A binder at this site had to satisfy the backbone of a β-strand, cover nonpolar side chains and accommodate the charges scattered around them, all within one patch. The target was a thioredoxin-like fold domain-containing protein from Ignavibacterium, and the binder was a nanobody. All structures and binding effects described here came from computation, not from measurement.

Target sequence: MDLTLIVKDNCDACLRVEKALIKLADKRKEIILTVVNIKDLPQPKTQICPALFVNQELYSYGDFNEDKLIAYLQKQYDNGACKNAVYKSN

Starting nanobody: QVQLVESGGGLVQAGDSLRLACAASGITVSSYSIGWFRQAPGKEREYIARILPNFDSTYYADSVKGRYTISRDNAKNTAYLQMNSLKPEDTANYYCAASRIVTMRGPHLPPDYWGQGTQVTVSS

Modelled complex:
Amino acid sequence: MDLTLIVKDNCDACLRVEKALIKLADKRKEIILTVVNIKDLPQPKTQICPALFVNQELYSYGDFNEDKLIAYLQKQYDNGACKNAVYKSN
Amino acid sequence: QVQLVESGGGLVQAGDSLRLACAASGITVSSYSIGWFRQAPGKEREYIARILPNFDSTYYADSVKGRYTISRDNAKNTAYLQMNSLKPEDTANYYCAASRIVTMRGPHLPPDYWGQGTQVTVSS
């Protein structure tokens, strides 16, 4: 699971979200987390920070709910398997 | 059973070029942040370069900026460090590392995987 957090300087919400995501990724070894400052991106996908992307798709702005994020990540994994089952079972 | 194996080090003259390779097994190099570190004798380990998994974004320490280029070849599952215009102060043991968690200030935690290192010695 690829998580990308886009942050900016002087952003309290960015620091809060970064800290929470680092703790989550440290507990869950299947997570790959990249925190990048928007000023270091040549073509940023958004100007609103903090912005959290999951597998290169925007998930949320601002603070996040950890339990909802975990459920979303599990659903993304299951959808890969579920898509195959739906097309094959009928 | 992840392994990172560096190669390409050696003894060269000032002004020469070298290309270091970091061959990975047990992980996909395109999915991780790949970084290069160096440690000169009697000095602390220095974070010198990295390439991100999801962006055309690289980082270089000021000491090597403009002289070093990091890249990866996903088909060979290998990252590279091209080192040009080498100086005696570039003499060090060079390590590649793979990180699941990376920030703009360098790795926030120790990298998840380290190579064994390859020695580069630059004589005047």
């Amino acid at each position: 699971m690829d998580l990308t957090l886009i942050v900016k300087d002087n952003c309290d919400a960015c620091l809060r979200v970064e800290k929470a995501l680092i703790k989550l990724a440290d507990k869950r070894k299947e997570i790959i987390l990249t925190v990048v400052n928007i000023k270091d991106l040549p073509q940023p996908k958004t100007q609103i920070c903090p912005a959290l992307f999951v597998n290169q798709e925007l998930y949320s702005y601002g603070d996040f709910n950890e339990d909802k994020l975990i459920a979303y990540l599990q659903k993304q994994y299951d959808n890969g398997a579920c898509k195959n089952a739906v097309y094959k079972s009928n | 059973q992840v392994q990172l194996v560096e190669s390409g080090g050696g003894l060269v003259q000032a002004g020469d070029s070298l290309r270091l390779a970091c061959a990975a097994s047990g992980i996909t190099v395109s999915s991780y942040s790949i970084g290069w570190f160096r440690q000169a004798p009697g000095k602390e380990r220095e974070y010198i370069a990295r390439i991100l998994p999801n962006f055309d974004s690289t980082y270089y320490a000021d000491s090597v900026k403009g002289r070093y280029t990091i890249s990866r070849d996903n088909a060979k599952n290998t990252a590279y460090l091209q080192m040009n215009s080498l100086k005696p102060e570039d003499t060090a043991n060079y390590y590649c590392a793979a990180s699941r968690i990376v920030t703009m200030r360098g790795p926030h935690l120790p990298p998840d995987y380290w190579g064994q290192g390859t020695q580069v010695t630059v004589s005047s």

Residues were numbered sequentially along each chain, without an antibody numbering scheme. In the starting model, the nanobody's CDR3 loop ran along the target strand, with R100, V102 and M104 hydrogen-bonding to the backbone at target L33 and V35. Its CDR2 loop lay against target D2, T4, T34, V36 and L41. Each variant was made from the current lead, initially the starting design, and compared with it.

The CDR2 swap N54→T left predicted binding unchanged. Asparagine had hydrogen-bonded to target D2, whereas threonine bonded to and rested against target T4. One polar contact apparently substituted for the other, and the swap was not kept.

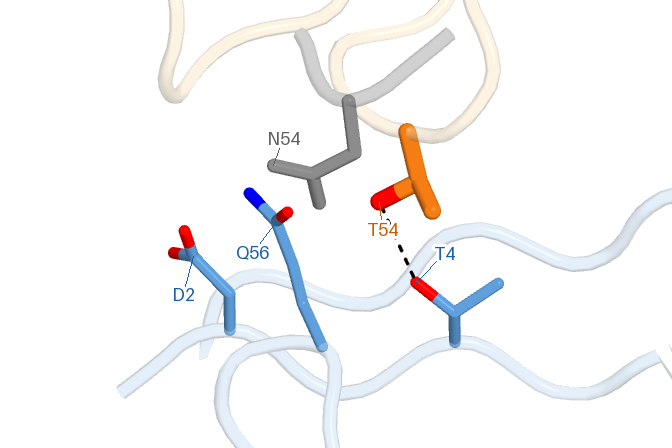
The N54→T swap near target D2, T4 and Q56, with the old side chain in gray, the new one in orange and target residues in blue. Each close-up shows one of several predicted models, with close polar atoms joined by dashes; a bond that most other predictions lack is treated as absent in the text.

With M104→T in CDR3, predicted binding was stronger. Methionine had lain against target V36, N37 and D40 while forming a backbone hydrogen bond with V35. Threonine lacked that bond and the D40 contact but sat against V35, V36 and N37. A short, β-branched residue favors an extended backbone and may have suited the strand better. This variant became the current lead.

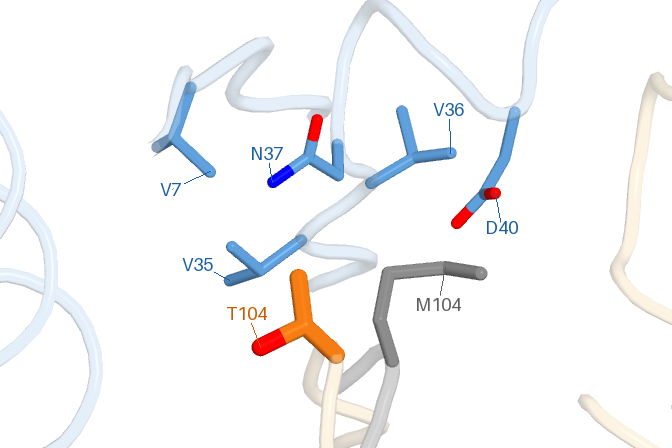
The M104→T swap with target V35, V36, N37 and D40.

Combining S31→T, R100→K and T104→Q reduced predicted binding. Position 31 in CDR1 only grazed target I32 with either residue. Lysine preserved arginine's hydrogen bonds to the backbone of target A25 and I31, while glutamine gave up threonine's packing along the strand to touch target V7 and bond with E18 and N37. The loss could not be assigned to any one swap, and none was kept.

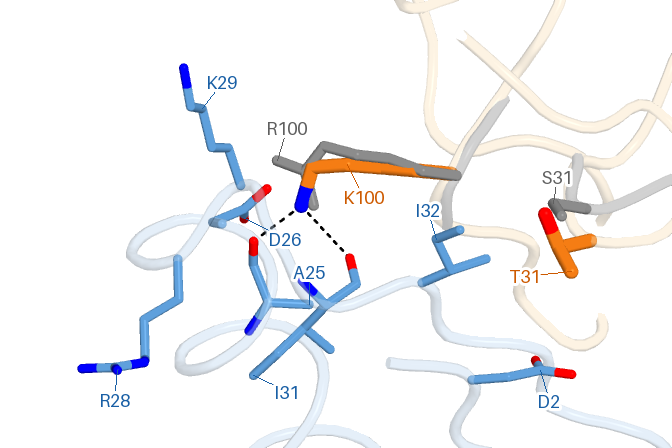
The R100→K and S31→T swaps with target A25, K29, I31 and I32.

Computed binding fell sharply with R100→Y. Arginine had reached the backbone of target A25 and I31 and lain against K29 and I32. The tyrosine variant could not be placed on the target with confidence, so its contacts were unknown. A rigid ring probably could not follow the path of the flexible arginine.

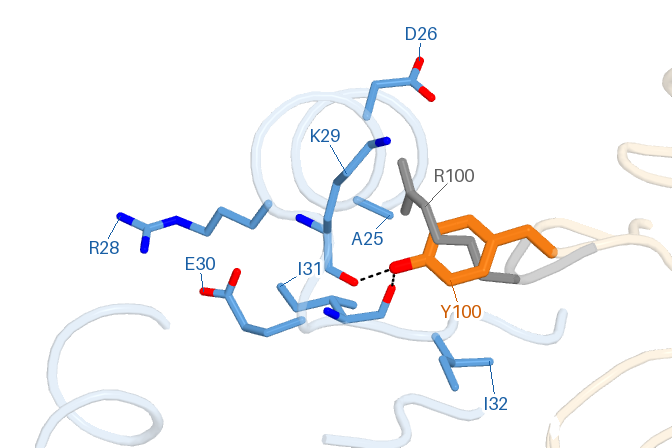
The R100→Y swap with target A25, K29, I31 and I32.

I101→T was predicted to be deleterious. Isoleucine had bridged target A25 and D26 on the helix and L33 on the strand, but threonine reached only L33. New hydrogen bonds from binder T103 and T104 did not compensate, suggesting that this spot needed a larger nonpolar side chain.

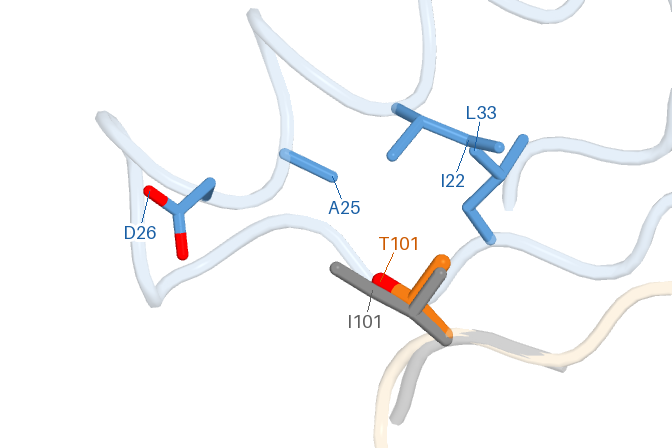
The I101→T swap with target A25, D26 and L33.

In CDR1, Y32→R was predicted to be neutral. Tyrosine had rested on target I32, which arginine only brushed. That contact seemed to contribute little, and the current lead stayed in place.

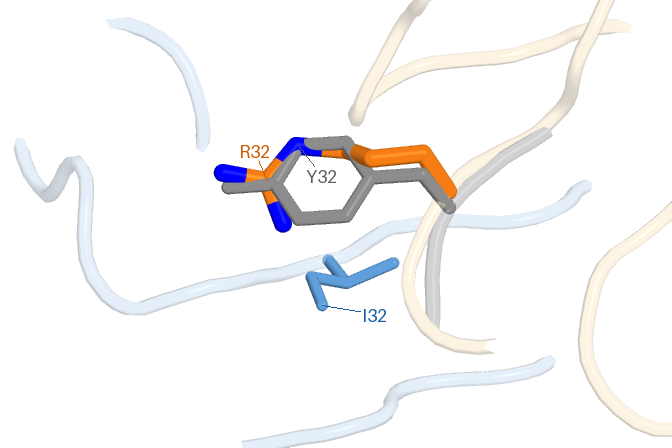
The Y32→R swap beside target I32.

Predicted binding was much weaker with R100→N. Asparagine retained the hydrogen bonds to the backbone of target A25, I31 and L33, but lost arginine's packing against K29 and I32. Binder H108 also lost its bond to target D26, while binder D112 gained a salt bridge with K29. The hydrogen bonds at position 100 were thus apparently insufficient without arginine's length or charge.

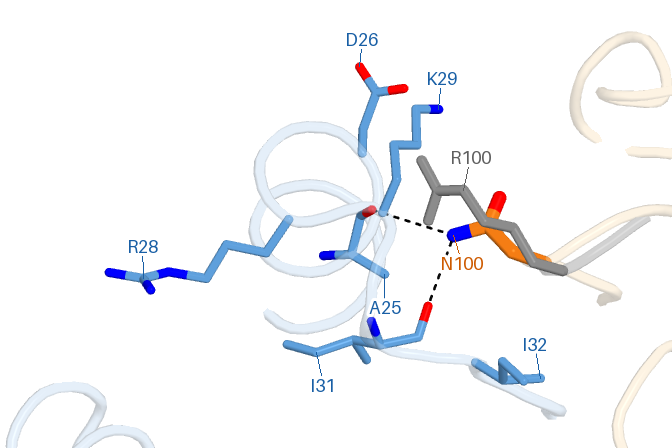
The R100→N swap with target A25, K29, I31 and I32.

The L52→F swap in CDR2 lowered computed binding. Phenylalanine kept leucine's contact with target T34 and added V36, while binder I101 lost touch with target D26. These contacts did not clearly explain the decline, although the larger ring may have crowded the strand.

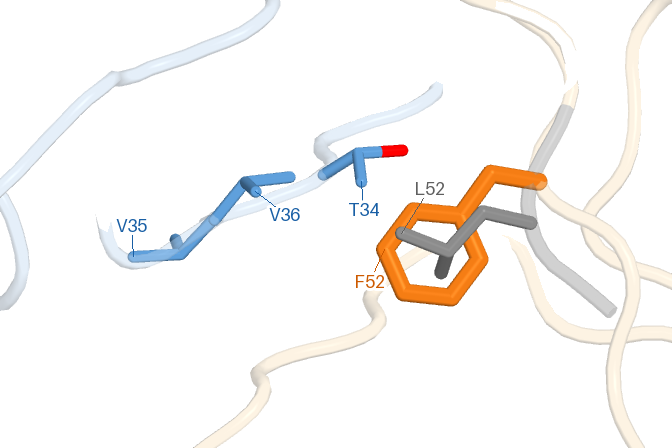
The L52→F swap with target T34, V35 and V36.

S31→N made no appreciable difference to predicted binding. Both side chains were at the fringe of the interface, hardly reaching target I32. Binder Y32 and R100 lost their packing on I32 without evident cost, and the swap was set aside.

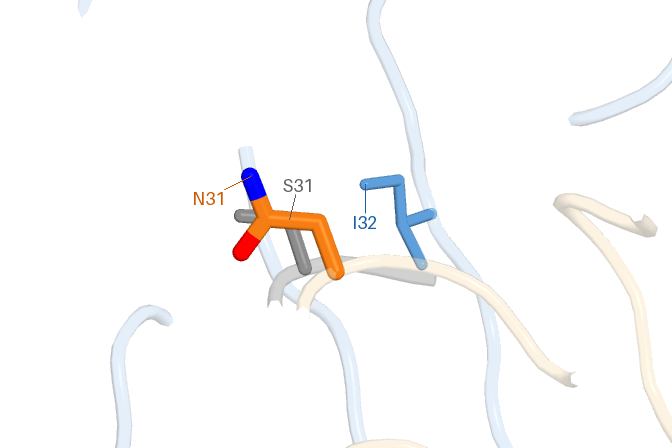
The S31→N swap beside target I32.

Reversing a charge with R100→E greatly reduced predicted binding, and the model gave no reliable arrangement of the complex. Glutamate might have been expected to suit the nearby target K29 better than arginine did. However, a carboxylate cannot donate hydrogen bonds to backbone carbonyls, the likely partners of arginine at target A25 and I31.

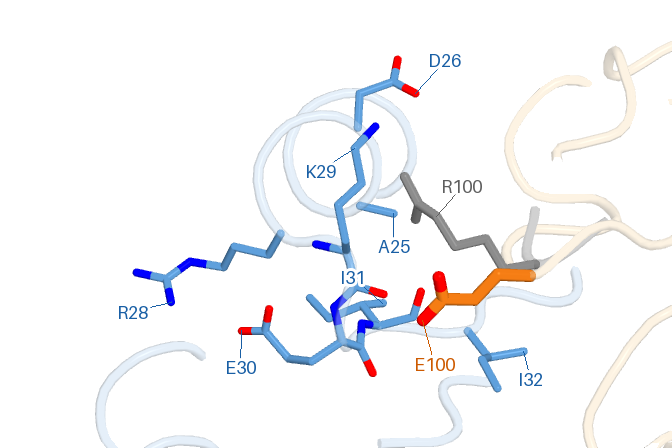
The R100→E variant laid onto the earlier design's pose, with target A25, K29 and I31.

Together, Y32→F, P53→R and R100→H were predicted to be strongly deleterious. Phenylalanine lost the contact with target I32, and R53, replacing a proline that had only skimmed target T34, met I32 and formed a salt bridge with D2. Histidine kept the bond to the backbone of target A25 but not I31, and the nanobody shifted on the target. The result was consistent with the other replacements of R100, though this variant did not isolate that swap.

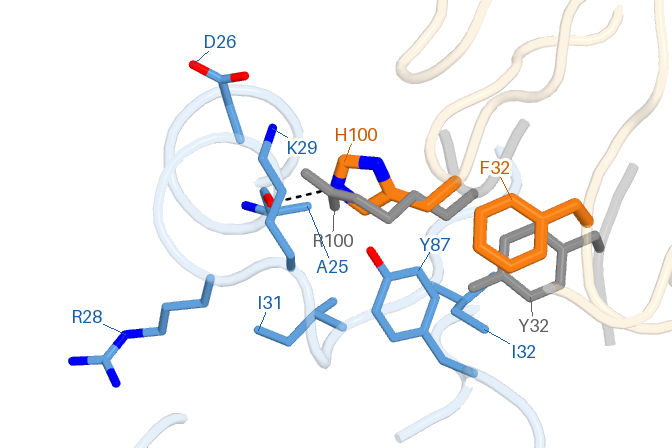
The R100→H and Y32→F swaps with target A25, K29, I31 and I32.

Predicted binding held steady with V102→F. Valine's packing on target T34 disappeared, but the backbone hydrogen bonds with L33 and V35 persisted. Those bonds do not involve the side chain, which may explain why the ring was tolerated. Valine was retained.

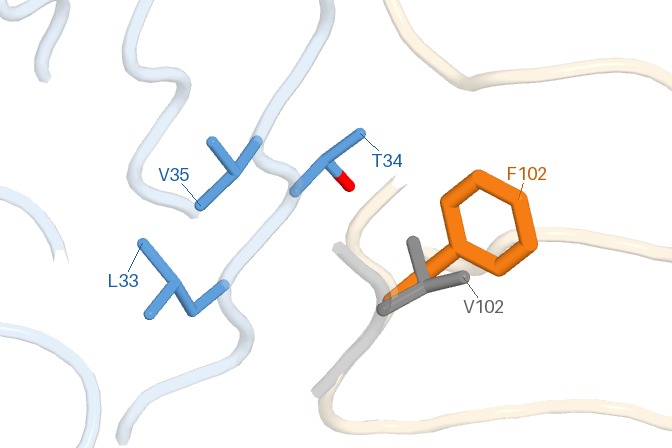
The V102→F swap with target L33, T34 and V35.

Computed binding went up with T103→V. Threonine had made only glancing contact with target E18, I22 and V35, whereas valine packed against V35. Binder T104 also gained hydrogen bonds with target V35, N37 and D40, although binder R100, I101 and H108 lost some contacts. Replacing a hydroxyl with a methyl group preserved the branched shape and plausibly made a better match for the nonpolar V35. The variant became the current lead, now carrying T104 and V103.

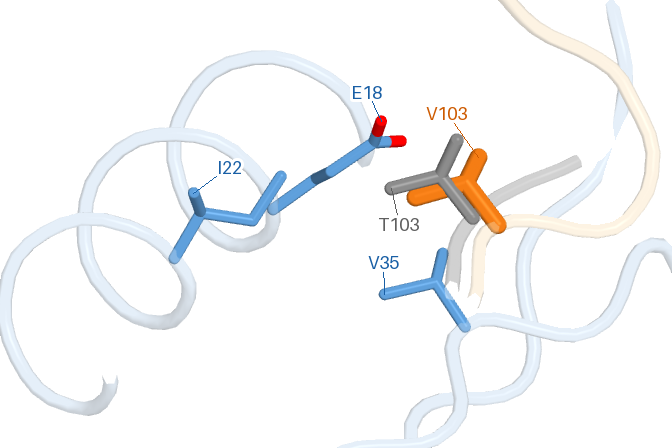
The T103→V swap with target E18, I22 and V35.

The combination of N54→R, G106→Y and H108→N left predicted binding about the same. Arginine turned asparagine's hydrogen bond with target D2 into a salt bridge and added a bond to T4. Tyrosine only grazed target E18, position 108 had no lasting contact before or after, and binder T104 lost its bond to target D40. Gains and losses may have canceled, and the swaps were not carried forward.

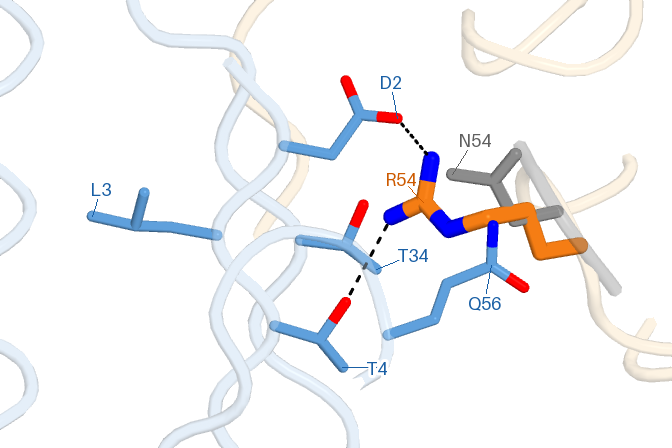
The N54→R swap with target D2, T4 and Q56.

F55→D weakened predicted binding. Phenylalanine had rested on target T4, whereas aspartate made no persistent contact. A short, charged side chain was probably a poor substitute for a ring covering this largely uncharged surface. Binder V102 also lost its packing on target T34.

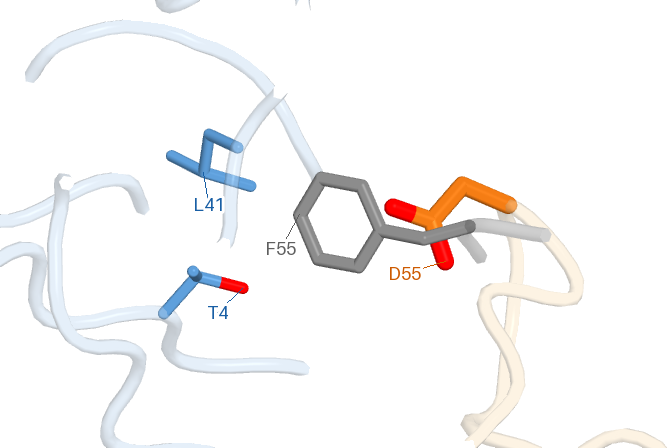
The F55→D swap with target T4 and L41.

For R105→Q, the predicted effect was neutral. Both residues lay against target N37, K39 and D40, but arginine's salt bridge with D40 became an ordinary hydrogen bond. Removing the positive charge beside target K39 may have offset that loss. Arginine stayed.

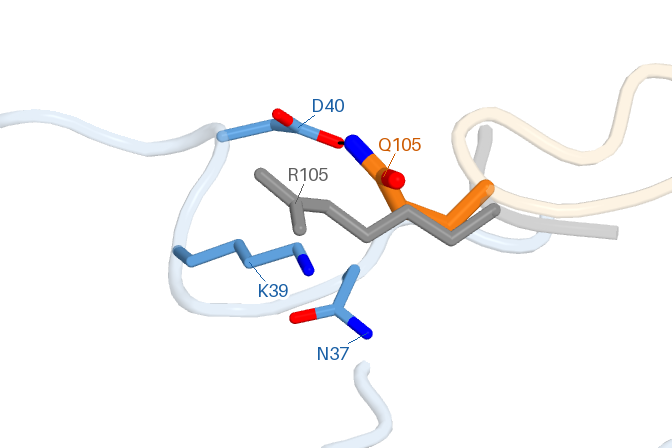
The R105→Q swap with target N37, K39 and D40.

Predicted binding improved when N54→R, S57→I and P107→R were made together. R54 hydrogen-bonded to target T4 instead of D2 and remained against Q56. Isoleucine traded serine's bond to the backbone of target D40 for light contact with V36, D40 and L41, and binder F55 gained packing on V36. Position 107 stayed clear of the target. Better nonpolar coverage by CDR2 was a possible cause, but no single swap could be credited, and all three entered the current lead.

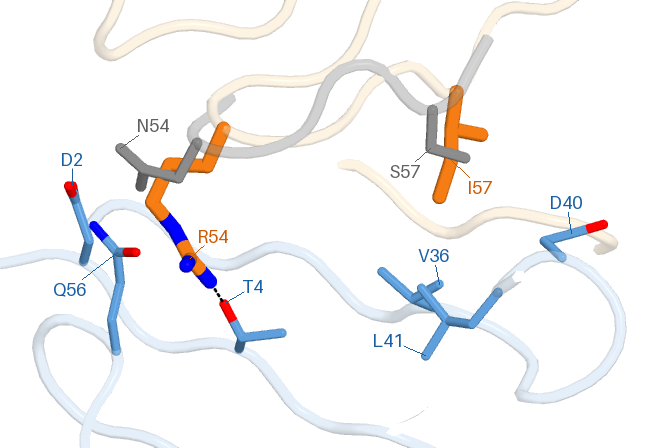
The N54→R and S57→I swaps with target D2, T4, V36, D40, L41 and Q56.

P110→L did not move computed binding appreciably. Neither residue made sustained contact with the target, and although binder P53 gained packing on target T34, the swap was not adopted.

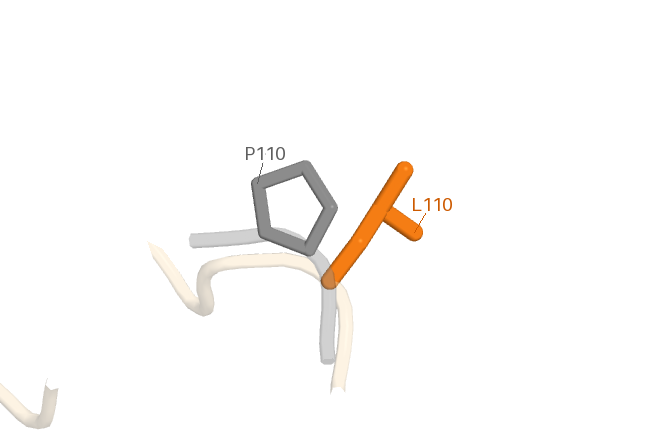
The P110→L swap, with no target residue close enough to be drawn.

With I57→H, V102→N and T104→H, predicted binding was far weaker. H57 rested on target D40, and N102 kept the backbone pairing while adding hydrogen bonds to target L33 and T34. H104, however, lost threonine's bonds to target V35, N37 and D40. Binder I101 also came away from target L33, and binder R105 lost its salt bridge with D40. Loosening of CDR3 along the strand was a plausible explanation, though the swaps were not separated.

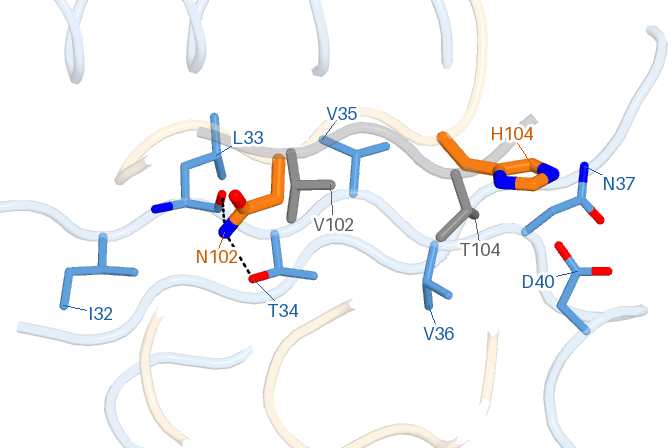
The V102→N and T104→H swaps with target L33, T34, V35, N37 and D40.

The best design overall carried N54→R, S57→I, T103→V, T104 in place of methionine, and P107→R. Its predicted binding was much stronger than that of the starting nanobody, and its interface was modelled with moderate confidence.

Final nanobody: QVQLVESGGGLVQAGDSLRLACAASGITVSSYSIGWFRQAPGKEREYIARILPRFDITYYADSVKGRYTISRDNAKNTAYLQMNSLKPEDTANYYCAASRIVVTRGRHLPPDYWGQGTQVTVSS

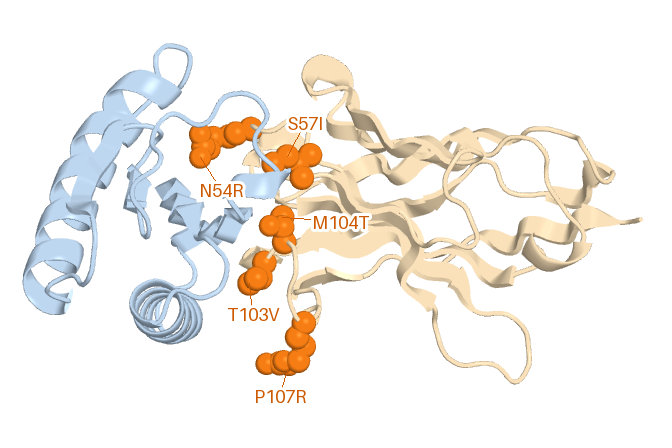
The final complex, with the target in pale blue, the nanobody in pale orange and the side chains that differ from the start as orange spheres.

The predictions favored a binder whose CDR3 residues 100 to 104 paired with the target strand from L33 to N37. Arginine was preferred at 100, apparently as a long hydrogen-bond donor reaching the backbone of target A25 and I31, and every variant that replaced it fared worse. Nonpolar side chains were favored at 101, against target A25 and L33, and at 103, against V35. Position 102 accepted valine or phenylalanine, while 104 did best with a small, branched threonine able to hydrogen-bond. In CDR2, the models favored leucine at 52 over target T34 and phenylalanine at 55 over T4, V36 and L41, with R54, I57 and the CDR3 residue R107 supported only as a group. Binder positions 31, 32, 105 and 110 tolerated the single swaps tried. The changes to avoid were short, aromatic or acidic residues at 100, small polar residues at 101 or 103, a bulky ring at 52 and an acid at 55.